Tuning an antibody against CyaY

The target is the iron-sulfur cluster assembly protein CyaY from Burkholderia cenocepacia: MSDTEYLARAEAVLAAVERTVDVANDGDHDIDLERNGSVLTLTFENGSKIIVNLQPPMKEVWIAAKAGGFHYRFIDGEWRDTRTGTEFFSALTDYATQQAGLPITFSA

The starting antibody Fv, numbered sequentially along its heavy (H:) and light (L:) chains, is: VH: EVQLVQSGAEVKKPGASVKVSCKASGYDFAYYPTHWVRQAPGQGLEWIGGIVAVLDLTIYRRKFQGRVTMTADTSTSTVYMELSSLRSEDTAVYYCARAFGDYLDYWGQGTLVTVSS VL: DVQVTQSPSSLSASVGDRVTITCRSSQSPEDPNIKIVISWYLHKPGKAPQLLIYETSKRASGVPDRFSGSGSGTDFTLTISSLQPEDFATYYCMQLLRYRVTFGQGTKVEIK

In silico complex, binder last:
Amino acid sequence: MSDTEYLARAEAVLAAVERTVDVANDGDHDIDLERNGSVLTLTFENGSKIIVNLQPPMKEVWIAAKAGGFHYRFIDGEWRDTRTGTEFFSALTDYATQQAGLPITFSA
Amino acid sequence: EVQLVQSGAEVKKPGASVKVSCKASGYDFAYYPTHWVRQAPGQGLEWIGGIVAVLDLTIYRRKFQGRVTMTADTSTSTVYMELSSLRSEDTAVYYCARAFGDYLDYWGQGTLVTVSS
Amino acid sequence: DVQVTQSPSSLSASVGDRVTITCRSSQSPEDPNIKIVISWYLHKPGKAPQLLIYETSKRASGVPDRFSGSGSGTDFTLTISSLQPEDFATYYCMQLLRYRVTFGQGTKVEIK
């Protein structure tokens, strides 16, 4: 995958996360969203955070959550955890739901 | 390239505190956990705790809870580990290490802390 | 708390021998969202620990082919296929989960 293709696909991940949080905040959620370049920070009402950031040298997208640090690569049309194969948006859904205390579902 | 450089050896008396520094270079250290691991003479590797600066998160091994404090200075890319109420059994070499996911890929050179009366 | 048990605690071997070290995690394998992985480290006196194997079976950069890792579930193995003079050291397995680190007790590999 070229650097240009990586950046396009990885930026689409950040955009999808931002859109989901905006929609969730129109409902029952109060999630603070901050974008700083290639780093996206979600801060939940209990003060806990999730960081989603791009790692261009490895062509990865990373999640830092209370549950741990996780790395994703684009494989067969999806972003997959490099260790477990778990799909990115499914995993982020799990981590964010736990930290928010309310269900929130991320999708591409 | 990726490098962790620790502060020099320390000699302390029982009851004192020690603060060891670990300066990171070659990467954006705030996004990687930094762990502290020690080895006392004749003993194995022992985990003390870790810090994830970007999450404002510290995790300490229960044994050290109440005696250890880990901090980060993002302006200098430096992590600190302070251990208080030192005892002779705290004599050890202290290492900082960067975590990458579920393993420790880069280690500092070690800092000998000697606690003697 | 997770415990990681390593065996043997020490062994004596000659250059050219095949050496096998085992590692067992006390973590329950029943959680479908937590896959157990182990990393392996070499440690010599006066030097920092060195990563040998990560994610159970992947060799770190610059680590010779004679080192291999394997395992699944809760049981893991480090194998040195033909021991070299520089391989006399203490070896540790390690599990990192939810930002917590657990080392095995270590295996000292000594020259016979």
């Amino acid at each position: 995958m070229s650097d240009t293709e990586y950046l396009a696909r990885a930026e689409a991940v950040l955009a999808a996360v931002e859109r989901t949080v905006d929609v969730a905040n129109d409902g029952d959620h109060d999630i603070d969203l901050e974008r700083n370049g290639s780093v996206l920070t979600l801060t939940f009402e209990n003060g806990s955070k999730i960081i989603v950031n791009l790692q261009p040298p490895m062509k990865e997208v990373w999640i830092a959550a209370k549950a741990g640090g996780f790395h994703y690569r684009f494989i067969d049309g999806e972003w997959r955890d490099t260790r477990t194969g778990t799909e990115f948006f499914s995993a982020l859904t799990d981590y964010a739901t736990q930290q928010a205390g309310l269900p929130i579902t991320f999708s591409a | 390239e990726v490098q962790l450089v620790q502060s020099g050896a320390e000699v302390k008396k029982p009851g004192a505190s020690v603060k060891v520094s670990c300066k990171a270079s070659g990467y954006d250290f705030a996004y990687y956990p930094t762990h502290w691991v020690r080895q006392a003479p004749g003993q194995g590797l022992e985990w003390i705790g870790g810090i994830v600066a970007v999450l404002d998160l510290t995790i300490y091994r229960r044994k050290f809870q109440g005696r250890v404090t880990m901090t980060a200075d993002t302006s200098t890319s430096t992590v600190y580990m302070e251990l208080s109420s030192l005892r002779s059994e705290d004599t050890a070499v202290y290492y900082c290490a960067r975590a990458f996911g579920d393993y420790l890929d880069y280690w500092g050179q070690g800092t000998l802390v000697t606690v003697s009366s | 708390d997770v415990q990681v048990t390593q065996s043997p605690s020490s062994l004596s071997a000659s250059v050219g021998d095949r050496v096998t070290i085992t590692c067992r995690s006390s973590q329950s394998p029943e959680d479908p969202n937590i896959k157990i992985v182990i990393s392996w480290y070499l440690h010599k006196p006066g030097k920092a620990p060195q990563l040998l194997i990560y994610e159970t079976s992947k060799r770190a950069s610059g680590v010779p082919d004679r080192f291999s890792g394997s395992g699944s579930g809760t049981d893991f193995t480090l194998t040195i296929s033909s021991l070299q003079p520089e391989d006399f050291a203490t070896y540790y397995c390690m599990q990192l989960l939810r930002y917590r680190v657990t080392f095995g007790q270590g295996t000292k590999v000594e020259i016979k």

Structures and binding changes alike are computed by a model that rates predicted interfaces; nothing here is measured.

Step 1. What does H:D56Q/H:D102E do to the starting design? Prediction: Binding is expected to weaken, so the start remains the baseline, the best design so far. H:D56 forms a salt bridge with target K49, and H:D102 with R83 (target residues carry no prefix). Glutamine removes one charge and glutamate pushes the other farther out. Either could upset a pairing, but the variant cannot be placed reliably enough to tell.

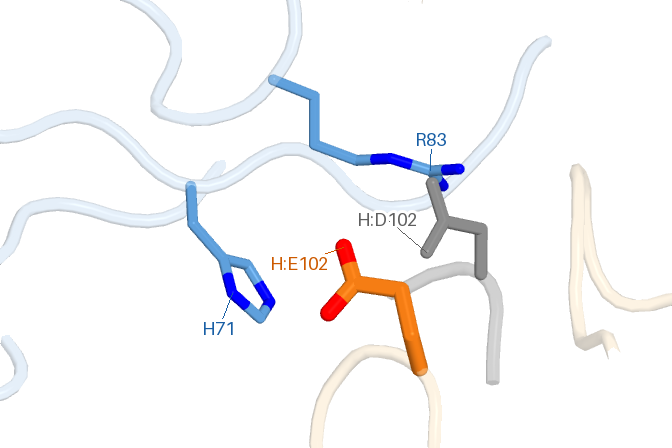
H:D102E is shown with the old side chain in gray, the new one in orange, and target H71 and R83 in blue. Here and below, any dashes link polar atoms that lie close in one sampled model; only those that persist from model to model count as bonds in the text.

Step 2. How does L:N33L/L:R98A fare? Prediction: Modelled affinity rises, and this becomes the baseline. L:N33 has no steady partner, whereas leucine grazes T84. L:R98 brushes A67, and alanine brushes both A67 and G68. Meanwhile, H:L55 loses contact with I51. Shedding a bulky, charged side chain beside the target loop may help, but such faint contacts do not explain the gain.

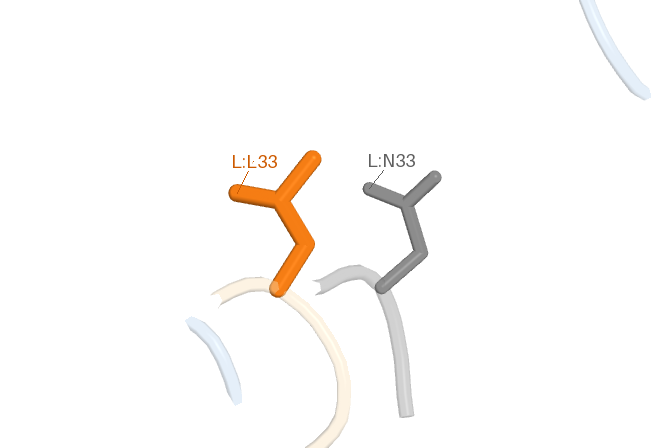
L:N33L is shown with the old binder laid onto the new pose and no target residue close enough to draw.

Step 3. What follows from H:Y31L/L:Y99Q? Prediction: The variant is far inferior by the score and is dropped. In the baseline, H:Y31 rests against V39, while L:Y99 lies on G68 and hydrogen bonds to the backbone of A65 and G68. No trustworthy pose emerges afterward. Losing the broad aromatic surfaces is a plausible cause, though their effects cannot be separated.

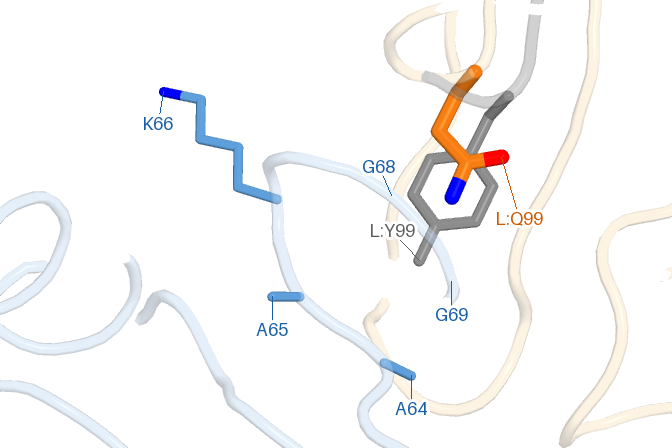
L:Y99Q appears beside target A64, A65, K66, G68 and G69.

Step 4. What about H:F100Y/L:K35I? Prediction: Computed binding is stronger, and both changes stay. In the third heavy-chain loop, H:F100 touches M58, W62 and H71; tyrosine keeps the latter two and adds a hydrogen bond to E60. L:K35 only skims R83, whereas isoleucine settles against T84. The added hydroxyl may help, as may removing a positive charge near an arginine.

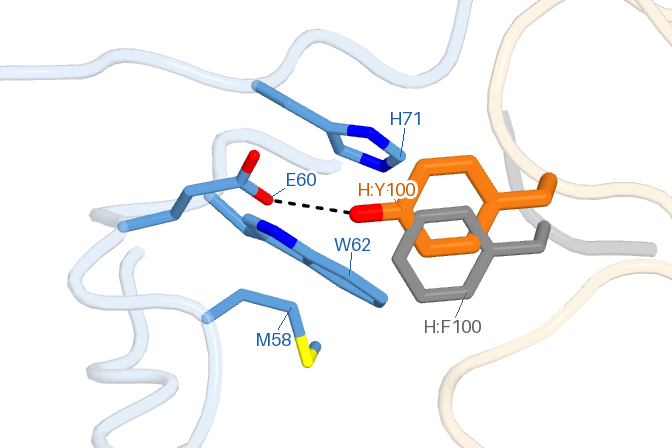
H:F100Y is shown among target M58, E60, W62 and H71.

Step 5. Where does H:Y100F/L:P32I lead? Prediction: Modelled affinity falls sharply, and the baseline stands. Phenylalanine lacks the hydroxyl that bonds to E60. L:P32 has no steady target contact here, but its rigid ring may shape the first light-chain loop. With no dependable pose for the variant, both explanations are tentative.

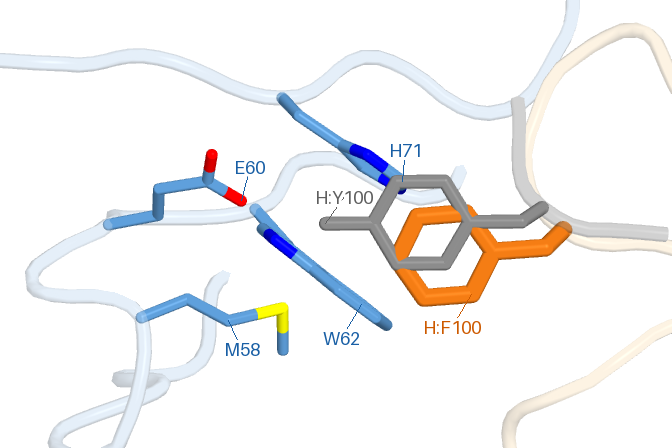
H:Y100F is drawn with target M58, E60, W62 and H71.

Step 6. What is the effect of H:A99G/H:D102S? Prediction: The pair is predicted to destabilize the complex greatly and is discarded. Serine cannot form the salt bridge that H:D102 makes with R83. H:A99 has no regular partner, though glycine could loosen its loop. The new contacts are unknown because the antibody's placement is uncertain.

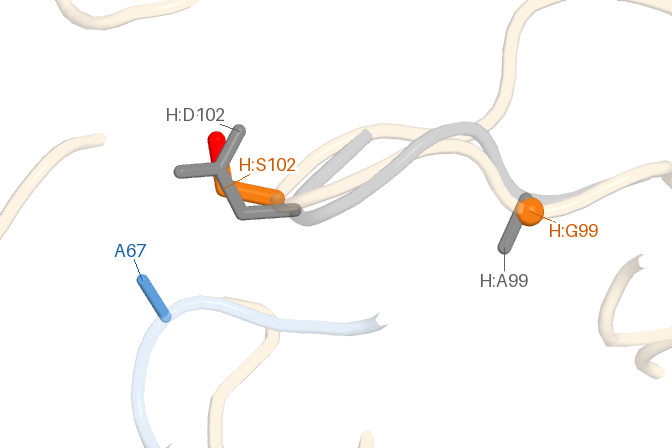
H:D102S and H:A99G appear with target A67, the old binder laid onto the new pose.

Step 7. How does H:Y31F/L:V37T compare? Prediction: It is superior by the score and becomes the baseline. H:Y31 contacts V39 and N53, and phenylalanine keeps both while also reaching W62. A ring without a hydroxyl may suit this largely nonpolar patch. At L:37, threonine lies against R83 as valine does, perhaps offering the arginine a more polar neighbor of similar size.

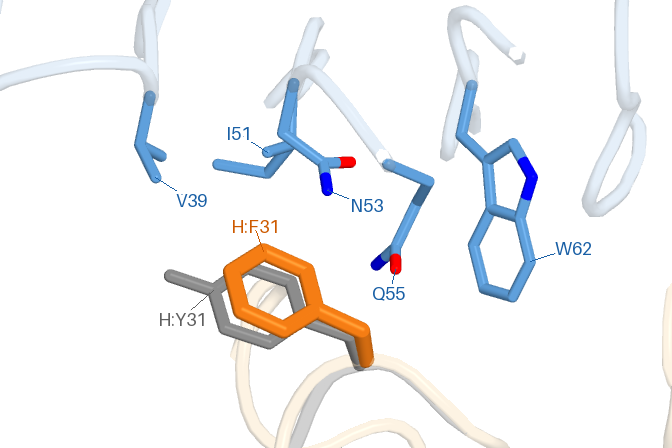
H:Y31F is shown with target V39, I51, N53, Q55 and W62.

Step 8. What happens with H:F31Y/H:Y100F? Prediction: Computed binding is weaker, so neither reversal is kept. H:Y31 retains V39 but trades N53 and W62 for I51, while H:F100 adds M58 to W62 and H71. Contact with R83 also passes from L:T37 to L:I35. The placement of ring hydroxyls seems to matter, although the E60 bond is absent from this baseline and cannot explain the loss.

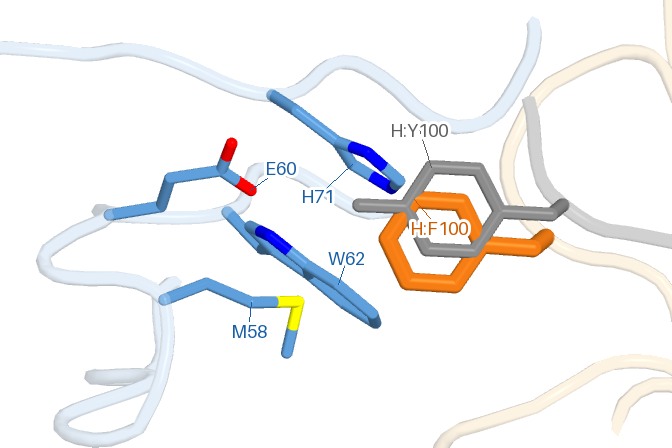
Target M58, E60, W62 and H71 surround H:Y100F.

Step 9. What does L:E55Y/L:Y99L bring? Prediction: Expected affinity falls steeply, and the baseline holds. Leucine cannot reproduce the hydrogen bonds from the L:Y99 side chain to the A65 and G68 backbone, nor its flat face against A65, K66 and G68. L:E55 only grazes R83, but its charge may be useful there. The model finds no convincing pose to settle the matter.

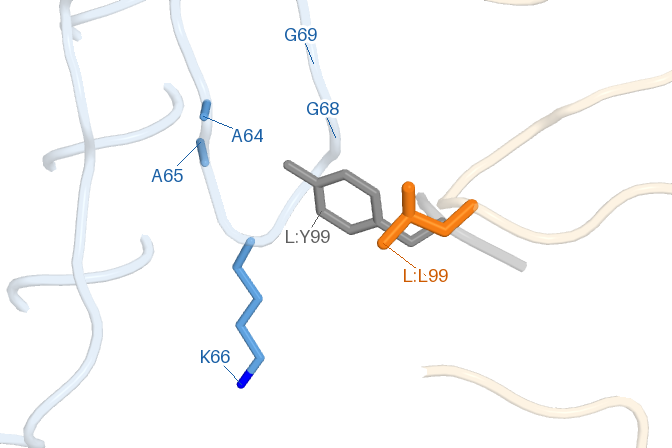
L:Y99L is drawn beside target A64, A65, K66, G68 and G69.

Step 10. How does the complex respond to H:A99E/L:D31S? Prediction: The changes are predicted to stabilize it and are carried forward. Neither position touches the target consistently before or after, and L:T37 loses its contact with R83. The contacts do not account for the gain; an effect on loop shape or charge distribution is possible.

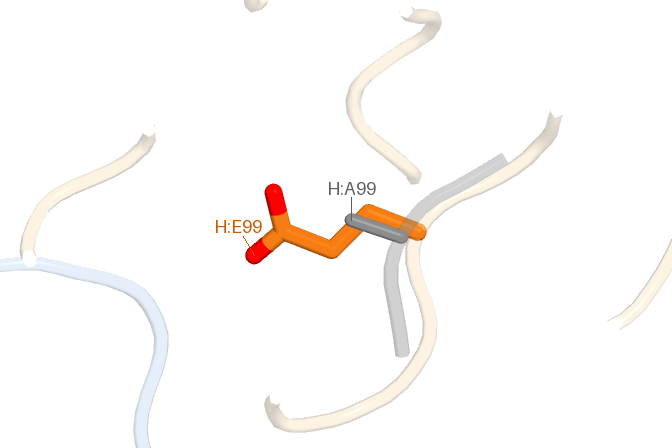
H:A99E is shown with no target residue near enough to draw.

Step 11. What comes of H:V54I/L:A98G? Prediction: The design is inferior by the score and is set aside. H:54 sits against I51 with either side chain, and L:98 still skims A67 and G68, so the contacts offer no explanation. Isoleucine might crowd a snug site, or glycine might loosen the loop that positions L:Y99.

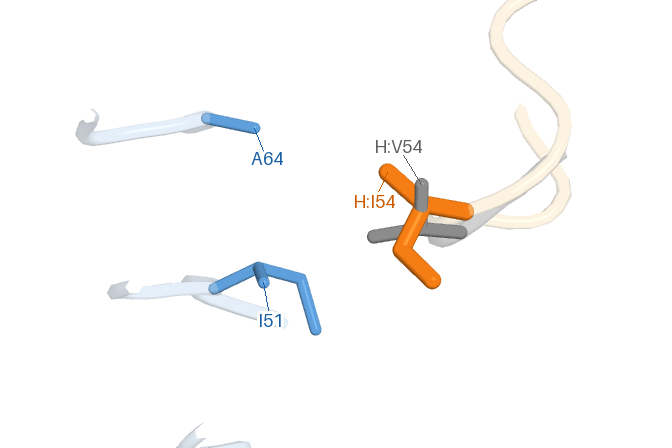
H:V54I appears next to target I51 and A64.

Step 12. How does H:F31Y/L:Y99W turn out? Prediction: Modelled binding is much weaker, leaving the baseline in place. H:31 keeps V39 and N53. Tryptophan spreads over A64, G68 and G69, and its backbone hydrogen bonds go to A65 and K66 instead of A65 and G68. Elsewhere, H:Y100 bonds to E60, L:I35 and L:E55 meet R83, and H:L55 loses A65. Extra contacts need not mean a better fit: the larger ring may sit awkwardly, though H:F31Y could share the cost.

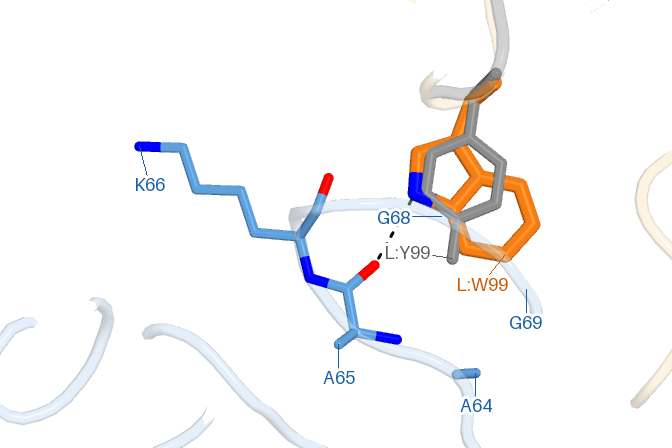
L:Y99W is shown against target A64, A65, K66, G68 and G69.

Step 13. What does H:E99A/L:L33N do? Prediction: Computed affinity is about the same, and the baseline is retained. H:99 has no steady partner either way. L:L33 now lies against T86 and helix residues A91, D94 and Y95; asparagine keeps A91 and Y95 and hydrogen bonds to D94. L:S31 also bonds to D94, L:I34 meets F70 and L:E55 meets R83, but the salt bridge from H:D56 to K49 disappears. These gains and losses may cancel.

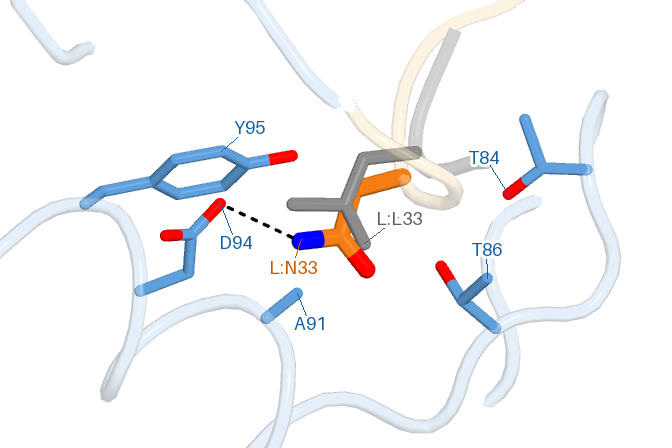
L:L33N is drawn with target T84, T86, A91, D94 and Y95.

Step 14. What results from H:A53P/L:P29L? Prediction: Expected affinity rises slightly, and the pair joins the baseline. Neither position has a steady target contact in either form. Adding a proline to one loop and removing one from another could adjust how their neighbors are presented, but the contacts give no direct reason.

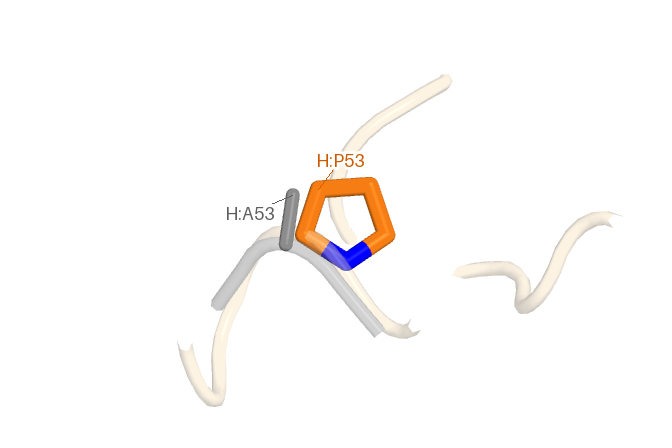
H:A53P appears with no target residue within drawing range.

Step 15. How does H:V54I/H:L57K fare? Prediction: It is far inferior by the score and is not kept. In the baseline, H:V54 rests on I51 and H:L57 has no steady partner; the variant has no reliable pose. Isoleucine still reaches I51 in step 11, so the lysine may add to the harm, though neither change is tested alone.

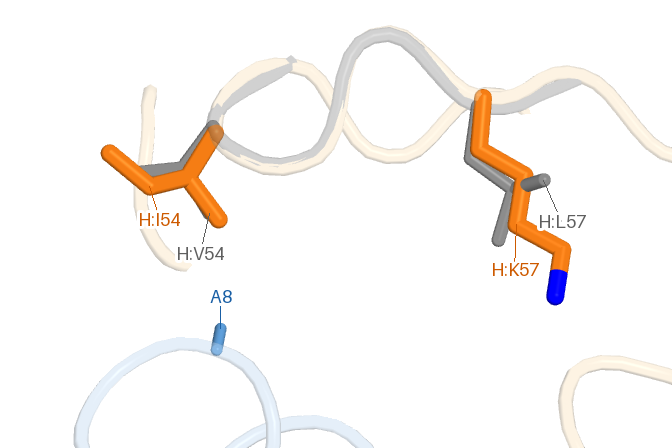
H:V54I and H:L57K are shown with target A8, the old binder laid onto the new pose.

The best design is the one from step 14, far superior to the start by the score and with a confidently modelled interface. It carries H:Y31F/H:A53P/H:A99E/H:F100Y and L:P29L/L:D31S/L:N33L/L:K35I/L:V37T/L:R98A.

Its sequence is: VH: EVQLVQSGAEVKKPGASVKVSCKASGYDFAFYPTHWVRQAPGQGLEWIGGIVPVLDLTIYRRKFQGRVTMTADTSTSTVYMELSSLRSEDTAVYYCAREYGDYLDYWGQGTLVTVSS VL: DVQVTQSPSSLSASVGDRVTITCRSSQSLESPLIIITISWYLHKPGKAPQLLIYETSKRASGVPDRFSGSGSGTDFTLTISSLQPEDFATYYCMQLLAYRVTFGQGTKVEIK

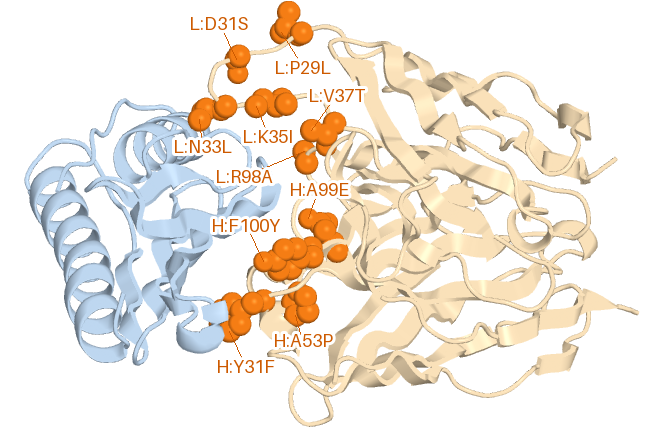
The whole final complex shows the target in pale blue and the binder in pale orange, with side chains that differ from the start as orange spheres.

So what does CyaY want from a binder? Since every step pairs two changes, preferences at single positions are inferences. On the target's strands, the predictions favor aromatic rings around W62: phenylalanine at H:31, which also covers V39 and N53, and tyrosines at H:32 and H:100, the latter reaching H71. Aliphatic side chains complete this patch, with H:V54 on I51 and H:L55 against K49, A64 and A65.

On the target's loops, the predictions favor tyrosine at L:99, bonded to the backbone of A65 and G68, next to alanine at L:98. R83 takes acidic partners, a salt bridge from H:D102 and contact from L:E55, while the uncharged L:I35 covers T84. The backbone of L:P32 bonds to T86. L:L33 reaches the nearby helix, although asparagine appears tolerable there.

The changes to avoid, going by the predictions, are glutamine, leucine or tryptophan at L:99, glutamate or serine at H:102, a return to phenylalanine at H:100, and isoleucine at H:54. Glycine at H:99 or L:98, isoleucine at L:32 and lysine at H:57 also deserve caution, since each belongs to a pair with weaker predicted binding.